A minibinder against the minor tail protein of Phrappuccinovirus

The starting design was a 72-residue, three-helix minibinder modelled against the minor tail protein of Phrappuccinovirus, or possibly one domain of it. All structures and binding effects described here were computed, not observed.

Target sequence: MIMERPQTYREAADWFVEGKLTFDQLHDAMGYLPPPETRREPQSLADIYDIADEPRGPNSTFWIAVLETCGKITLDQLVELLETVAEIHR

Starting binder sequence: SKIEKLKEFAKAFLALAENPPSPTSLRLMAEGKKDFLKFVDDDDDDDDDDVRRMARRISRYIFLYIILFALQ

Predicted structure:
């Protein structure tokens, strides 16, 4: 069977790192992936640190942000990806 | 260590960016930015290249959050 589409942000990020997706294809995925999971709302800076250490599910934009942290995409590319997610899932 | 504290700041700012902007998260981002700048200022004479690079990266995450807020 021909490989179809990533089903989550983690799959999309993994496939990009593996060379199975170009950046343009990764960007296209931002338009069709399911709405990203959200985190509980922090009430303090201490909450944010606890929230940041909690595990993410596979459909978190965290996995896209990790690409920039690891140097696989630029900050400008990360902004472009996340702008699309925000626009699609307003 | 300084680099480990910077990693904690980076985690926090990225976690804030995972949710849609809200009045609470904007206030927390502003508080976190203030804490970050104070931390960077208090110990600048001994910074090596890794610390300076991480500090620049965190400044870029704060900028990213501002951009994402402007889209809402």
């Amino acid at each position: 069977m021909i490989m179809e589409r990533p089903q989550t942000y983690r799959e999309a990020a993994d496939w990009f790192v593996e060379g199975k997706l170009t950046f343009d294809q990764l960007h296209d995925a931002m338009g069709y992936l399911p709405p990203p999971e959200t985190r509980r709302e922090p009430q303090s800076l201490a909450d944010i640190y606890d929230i940041a250490d909690e595990p993410r599910g596979p459909n978190s934009t965290f996995w896209i942000a990790v690409l920039e942290t690891c140097g696989k995409i630029t900050l400008d590319q990360l902004v472009e990806l996340l702008e699309t997610v925000a626009e699609i899932h307003r | 260590s300084k680099i480990e504290k910077l990693k904690e700041f980076a985690k926090a700012f990225l976690a804030l960016a995972e949710n849609p902007p809200s009045p609470t998260s904007l206030r927390l981002m502003a508080e976190g930015k203030k804490d970050f700048l104070k931390f960077v200022d208090d110990d600048d004479d001994d910074d090596d290249d890794d610390v300076r690079r991480m500090a620049r990266r965190i400044s870029r995450y704060i900028f990213l959050y501002i951009i994402l807020f402007a889209l809402q």

The binder's first helix lay along the target's Ile48, Tyr49, Ala52 and Asp53, and its end and the following loop made polar contacts around Arg39. The second helix covered the target from Pro42 to Ile48, while the third ran from Glu68 across Leu75, Val79 and Leu82 to Glu83. Substitutions below are always in the binder.

1. The first candidate changed glutamate 18 to methionine and glutamate 31 to proline. Glu18 had formed salt bridges with the target's Arg39 and Arg56 and a hydrogen bond with Ser60; Glu31 had rested on Leu45. With these substitutions, predicted affinity fell, and no reliable pose emerged. Methionine cannot pair with arginine by charge, and proline may have disrupted the second helix.

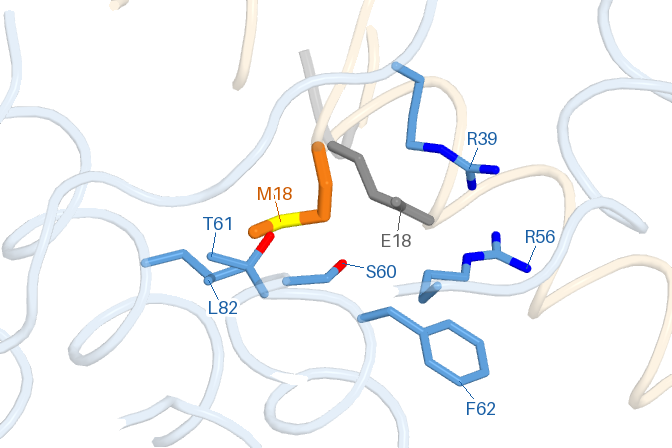
Glutamate 18 to methionine, overlaid on the earlier pose near target Arg39, Arg56 and Ser60, with the old side chain gray, the new one orange and target residues blue. Dashes in these pictures mark polar contacts in a single prediction; the text goes by what most predictions agree on, which may be fewer bonds.

2. Arginine 60 was changed to lysine and isoleucine 67 to arginine. Arg60 had paired with the target's Glu68 and lain against Leu75, while Ile67 only grazed Val79 and Glu83. All told, this variant was predicted to bind far more strongly, and it became the running best. Lys60 kept only the Leu75 contact, but Arg67 packed against Val79 and formed a salt bridge with Glu83. That new charge pair plausibly helped, although neither substitution was tested alone.

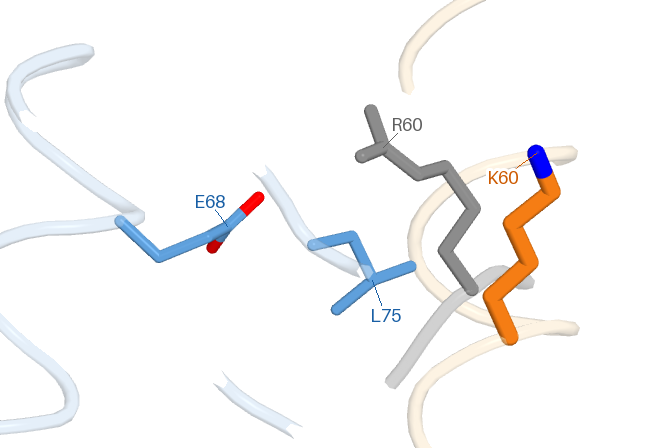
Arginine 60 to lysine, with target Glu68 and Leu75.

3. This candidate changed asparagine 19 to glutamine, leucine 28 to glutamine and tyrosine 61 to leucine. Asn19 had hydrogen-bonded to the target's Arg39 backbone, Leu28 had nestled among Pro42, Ser44, Leu45 and Ile48, and Tyr61 had hydrogen-bonded to Glu68. The computed outcome was a greatly destabilized complex, with no dependable placement of the binder. A polar amide in a largely hydrophobic site and the loss of the tyrosine hydroxyl could both have contributed.

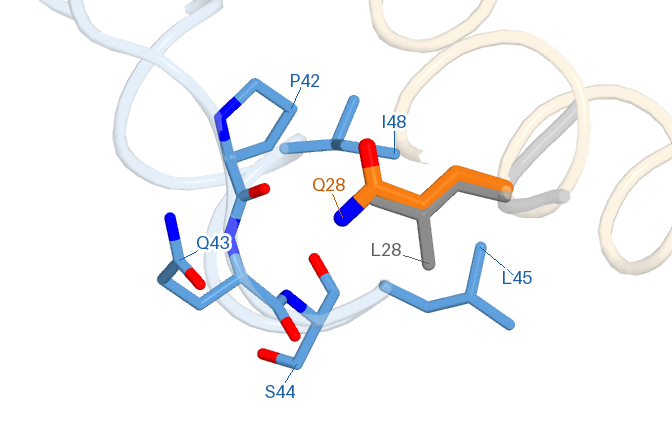
Leucine 28 to glutamine, overlaid on the earlier pose beside target Pro42, Leu45 and Ile48.

4. Asparagine 19 was changed to arginine and phenylalanine 63 to threonine. Asn19 had touched the target's Thr38 and Arg39, whereas Phe63 had no lasting target contact. Given this pair, the variant was expected to fall short of the running best in binding. Arg19 kept the backbone hydrogen bond and reached Glu41 instead of lying against Thr38 and Arg39. Thr63 remained off the interface, so any effect it had was probably indirect.

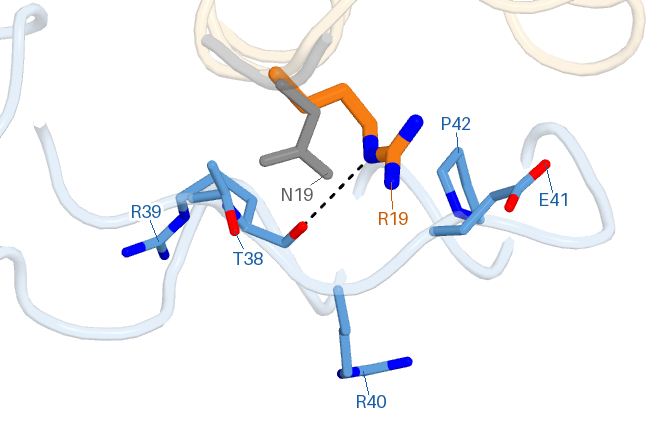
Asparagine 19 to arginine, beside the target loop from Thr38 to Pro42.

5. The next candidate changed alanine 12 to tyrosine, leucine 28 to glutamine and arginine 67 to threonine. These residues had met the target at Tyr49, the patch around Ile48, and Val79 and Glu83, respectively. Here the substitutions sharply lowered predicted binding and left the pose uncertain. Tyrosine may have crowded Tyr49, glutamine again replaced a hydrophobic contact, and threonine could not form the salt bridge.

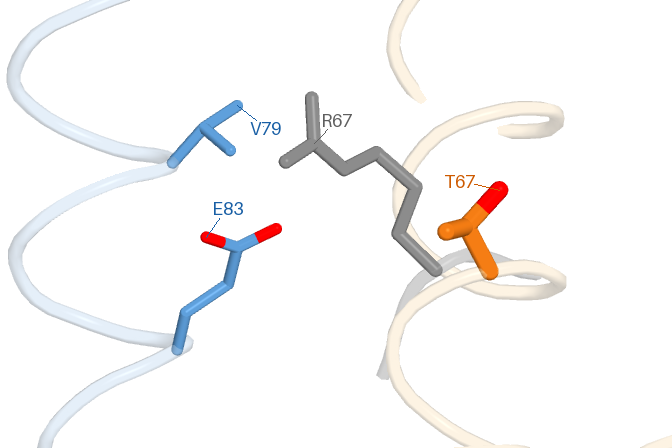
Arginine 67 to threonine, overlaid on the earlier pose near target Val79 and Glu83.

6. Glutamate 8 was changed to lysine and lysine 33 to glutamate. In the running best, Glu8 only brushed the target's Tyr49, and Lys33 made no consistent contact. With both charges reversed, predicted affinity rose, and the pair was carried forward. Lys8 packed against Tyr49, as suits a long, positively charged side chain beside an aromatic ring. Glu33 stayed clear of the target, though an indirect contribution could not be excluded.

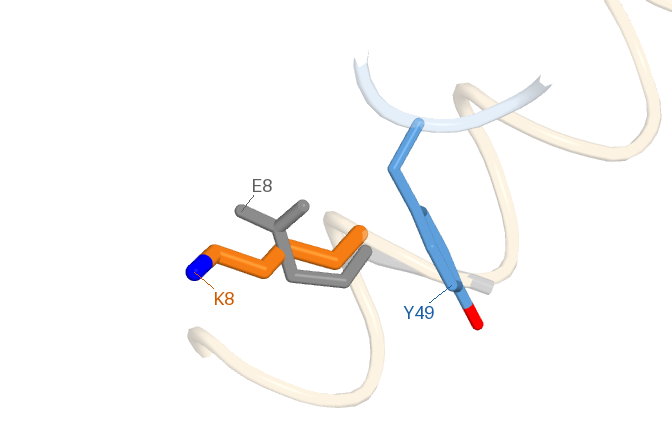
Glutamate 8 to lysine, with target Tyr49.

7. This candidate changed aspartate 35 to valine and arginine 57 to isoleucine. Asp35 had scarcely reached the target's Leu45, while Arg57 had formed a salt bridge with Glu68. Overall, the variant was predicted to bind far more weakly, and its position on the target was unresolved. Depriving Glu68 of its charged partner was a likely cause.

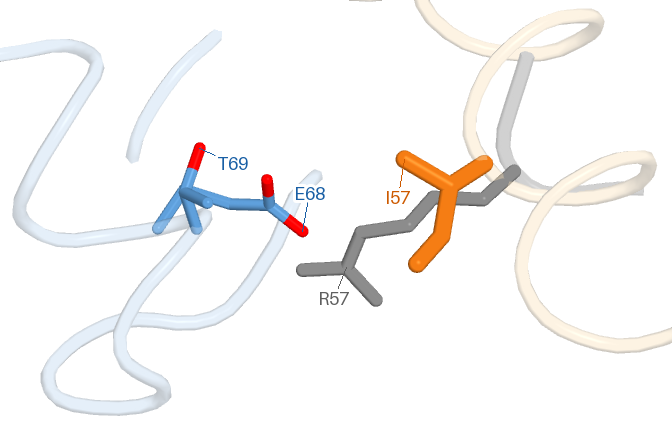
Arginine 57 to isoleucine, with target Glu68 and Thr69.

8. Phenylalanine 9 was changed to leucine and tyrosine 61 to histidine. Phe9 had skimmed the target's Tyr49; Tyr61 had hydrogen-bonded to Glu68 and packed against it and Leu75. The modelled result was a much less stable complex. Both new residues kept the old contacts, and Leu64 gained one with Leu75, although binder Arg67 and Leu71 lost touch with Val79 and Glu87. These small shifts did not readily explain so large a decline.

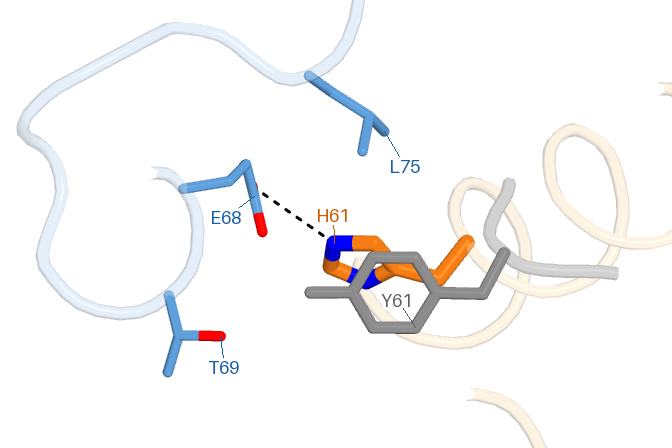
Tyrosine 61 to histidine, with target Glu68, Thr69 and Leu75.

9. Three substitutions followed: alanine 15 to valine, serine 22 to threonine and lysine 60 to arginine. The old residues had contacted the target's Ala52, Glu41 and Leu75, respectively. Given these changes, binding was expected to fall far short of the running best. Yet Val15 added contacts with Ile48 and Ile51, Thr22 kept the hydrogen bond to Glu41, and Arg60 gained a salt bridge with Asp76. The contacts gave no clear explanation, though branched valine may have fitted poorly between closely apposed helices.

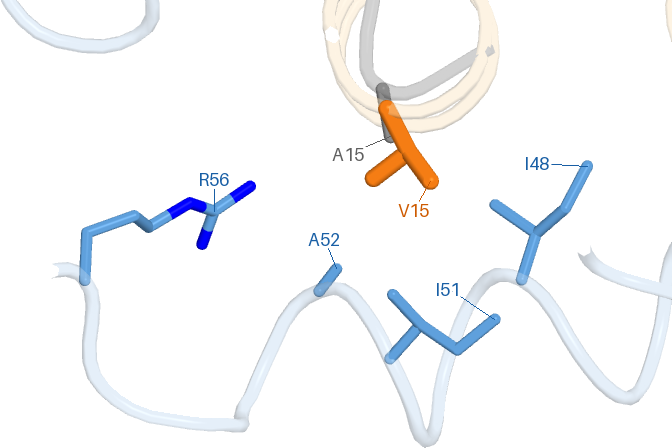
Alanine 15 to valine, with target Ile48, Ile51 and Ala52.

10. This candidate changed leucine 14 to tyrosine, glycine 32 to leucine and lysine 60 to arginine. Leu14 and Gly32 had made only marginal contact with the target's Thr69 and Leu45, and Lys60 had rested on Leu75. Here the substitutions raised predicted binding, and all three entered the running best. Tyr14 hydrogen-bonded to Thr61 and to the backbone of Thr61 and Phe62, and packed against Phe62. Leu32 covered Leu45, while Arg60 kept the Leu75 contact. The gain probably came from filling the two underused sites, since restoring Arg60 had also accompanied a loss.

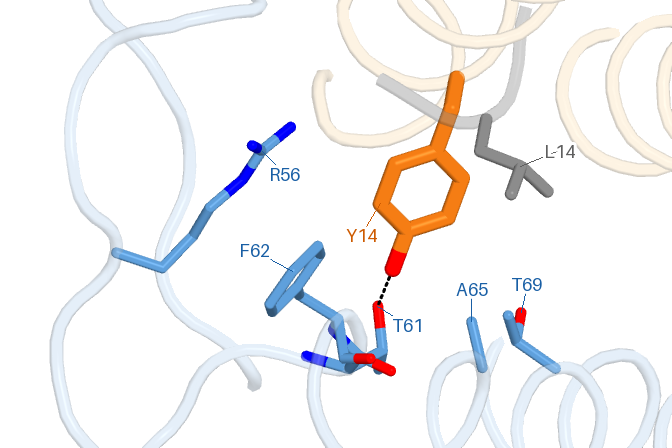
Leucine 14 to tyrosine, with target Thr61, Phe62 and Thr69.

11. Phenylalanine 39 was changed to valine and arginine 57 to isoleucine. The binder's Phe39 had no persistent target contact, while Arg57 had paired with the target's Glu68. With these substitutions, computed affinity dropped steeply. Neither new residue engaged the target, and binder Tyr61 lost its hydrogen bond to Glu68. Leaving that carboxylate without either partner was probably costly, and the smaller valine may also have loosened the binder's fold.

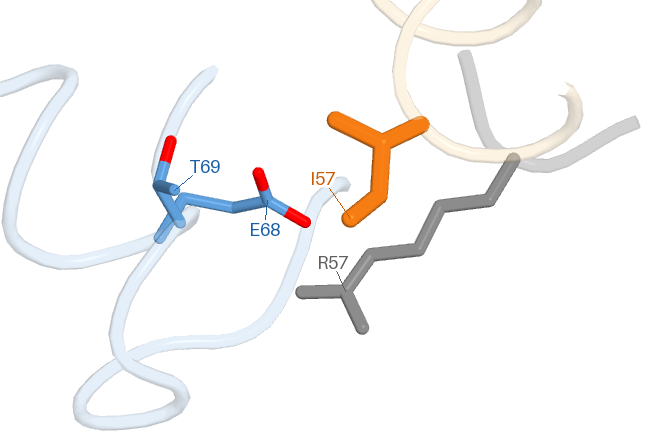
Arginine 57 to isoleucine, beside target Glu68 and Thr69.

12. Asparagine 19, which had lain against the target's Arg39 and bonded to its backbone, was changed to arginine, and arginine 56, off the interface, to serine. Taken together, these gave a variant predicted to bind much more weakly. Arg19 kept the backbone bond and formed a salt bridge with Glu41. However, binder Tyr14 lost its bond to the Phe62 backbone and Tyr61 lost hold of Glu68, suggesting that the binder had shifted.

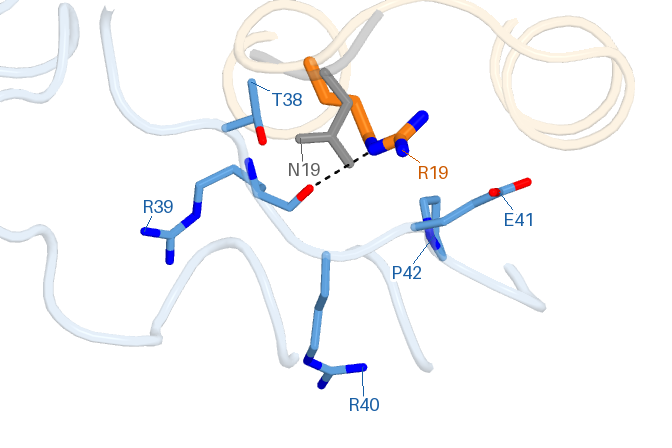
Asparagine 19 to arginine, with target Arg39, Arg40 and Glu41.

13. The next candidate changed serine 25 to threonine and leucine 64 to alanine. Ser25 had lightly touched the target's Glu41, and Leu64 had packed against Leu78 and Val79. The predicted outcome was a strong destabilization of the complex. Thr25 settled against Glu41, but Ala64 no longer reached the target, probably leaving a gap over that hydrophobic surface.

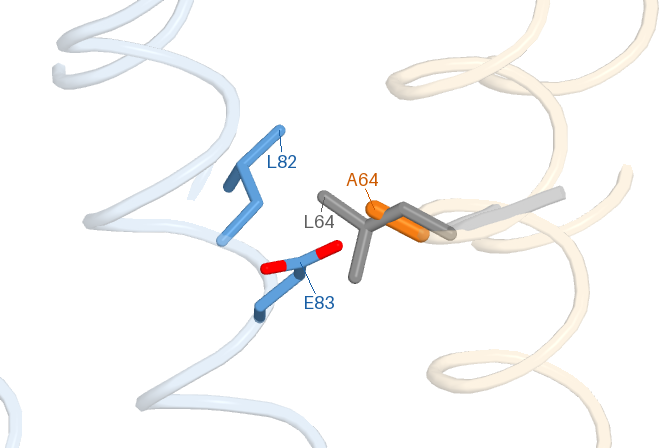
Leucine 64 to alanine, with the old binder overlaid on the new pose near target Leu82 and Glu83.

14. Asparagine 19 to arginine was combined with arginine 57 to isoleucine, replacing partners of the target's Arg39 and Glu68. Given both, the variant was expected to trail the running best by a wide margin. Arg19 again paired with Glu41, while Ile57 merely grazed Thr69. Binder Lys11, Glu18 and Tyr61 lost their polar links to Asp53, Ser60 and Glu68, so one new salt bridge apparently could not offset the wider losses.

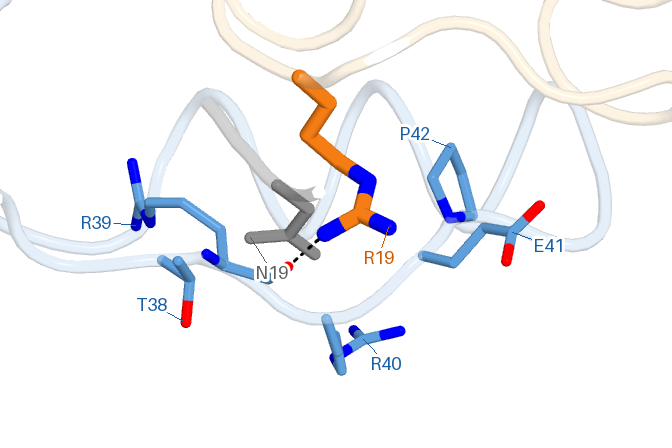
Asparagine 19 to arginine, near target Arg39, Arg40 and Glu41.

15. This candidate changed alanine 12 to glutamate, glutamate 18 to leucine and glutamine 72 to phenylalanine. Ala12 had sat against the target's Tyr49, Glu18 had engaged Arg39, Arg56 and Ser60, and Gln72 had no regular contact. Here the substitutions greatly lowered predicted binding, and no trustworthy pose was found. As with methionine earlier, leucine could not supply the charge at position 18, and position 12 may again have been overfilled.

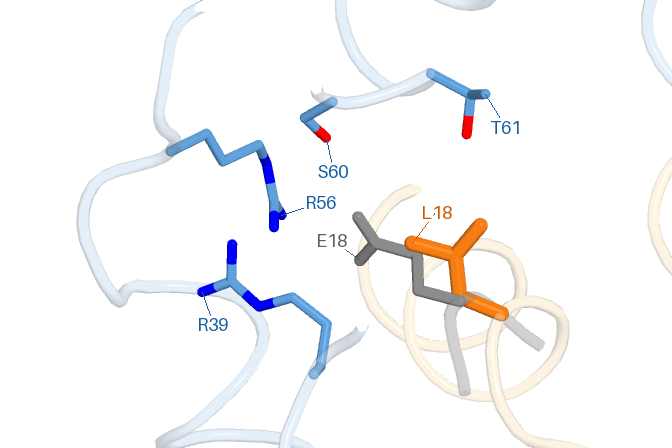
Glutamate 18 to leucine, with target Arg39, Arg56 and Ser60.

16. Asparagine 19 to arginine and phenylalanine 63 to threonine were tried again, now on the current running best. Asn19 had contacted the target's Arg39, and Phe63 had stayed off the interface. With this pair, predicted affinity fell sharply. Arg19 kept the backbone bond and touched Glu41, and Thr63 made no steady contact. Binder Glu18 and Tyr61 lost their hydrogen bonds to Ser60 and Glu68, again suggesting a disturbed fit.

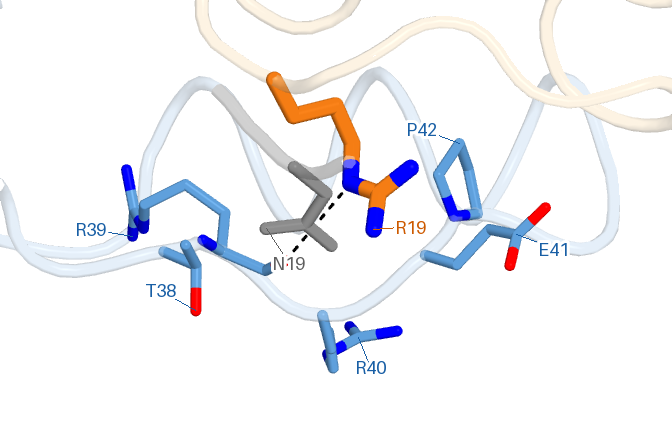
Asparagine 19 to arginine, along the target loop from Thr38 to Pro42.

The best design overall was candidate 10, which had a confidently modelled interface and was predicted to bind far more strongly than the start. It differed by Lys8, Tyr14, Leu32, Glu33 and Arg67, position 60 having returned to arginine.

Final binder sequence: SKIEKLKKFAKAFYALAENPPSPTSLRLMAELEKDFLKFVDDDDDDDDDDVRRMARRISRYIFLYIRLFALQ

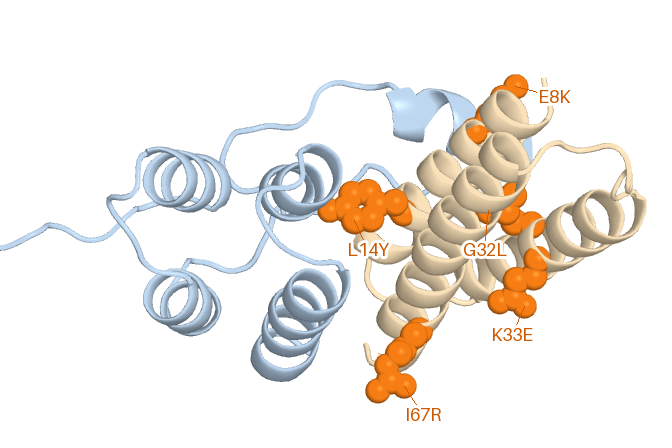
The final complex, with the target pale blue, the binder pale orange and side chains that differ from the start as orange spheres.

For this target, the predictions favored hydrophobic packing bordered by matched polar groups, although substitutions always came in groups and single-position preferences remain inferences. Binder leucines at 16, 28 and 32 covered the target's Leu45 and Ile48, and those at 64 and 68 covered Leu78, Val79 and Leu82. Alanine suited positions 12 and 15, close against the target helix, and lysine suited position 8, beside Tyr49.

Among polar contacts, the favored design set binder Glu18 against the target's Arg39 and Arg56, Lys11 against Asp53, Arg57 and Tyr61 against Glu68, and Arg67 against Glu83. Tyr14 supplied a ring and hydroxyl at Thr61 and Phe62, and Asn19 bonded to the Arg39 backbone. Position 60 accommodated either lysine or arginine.

The predictions argued against enlarging positions 12, 15 or 19, removing the charges at 18, 57 or 67, replacing Tyr61, making position 28 polar or shortening Leu64. Added contacts were not enough in themselves, since several variants gained them and were still predicted to bind more weakly.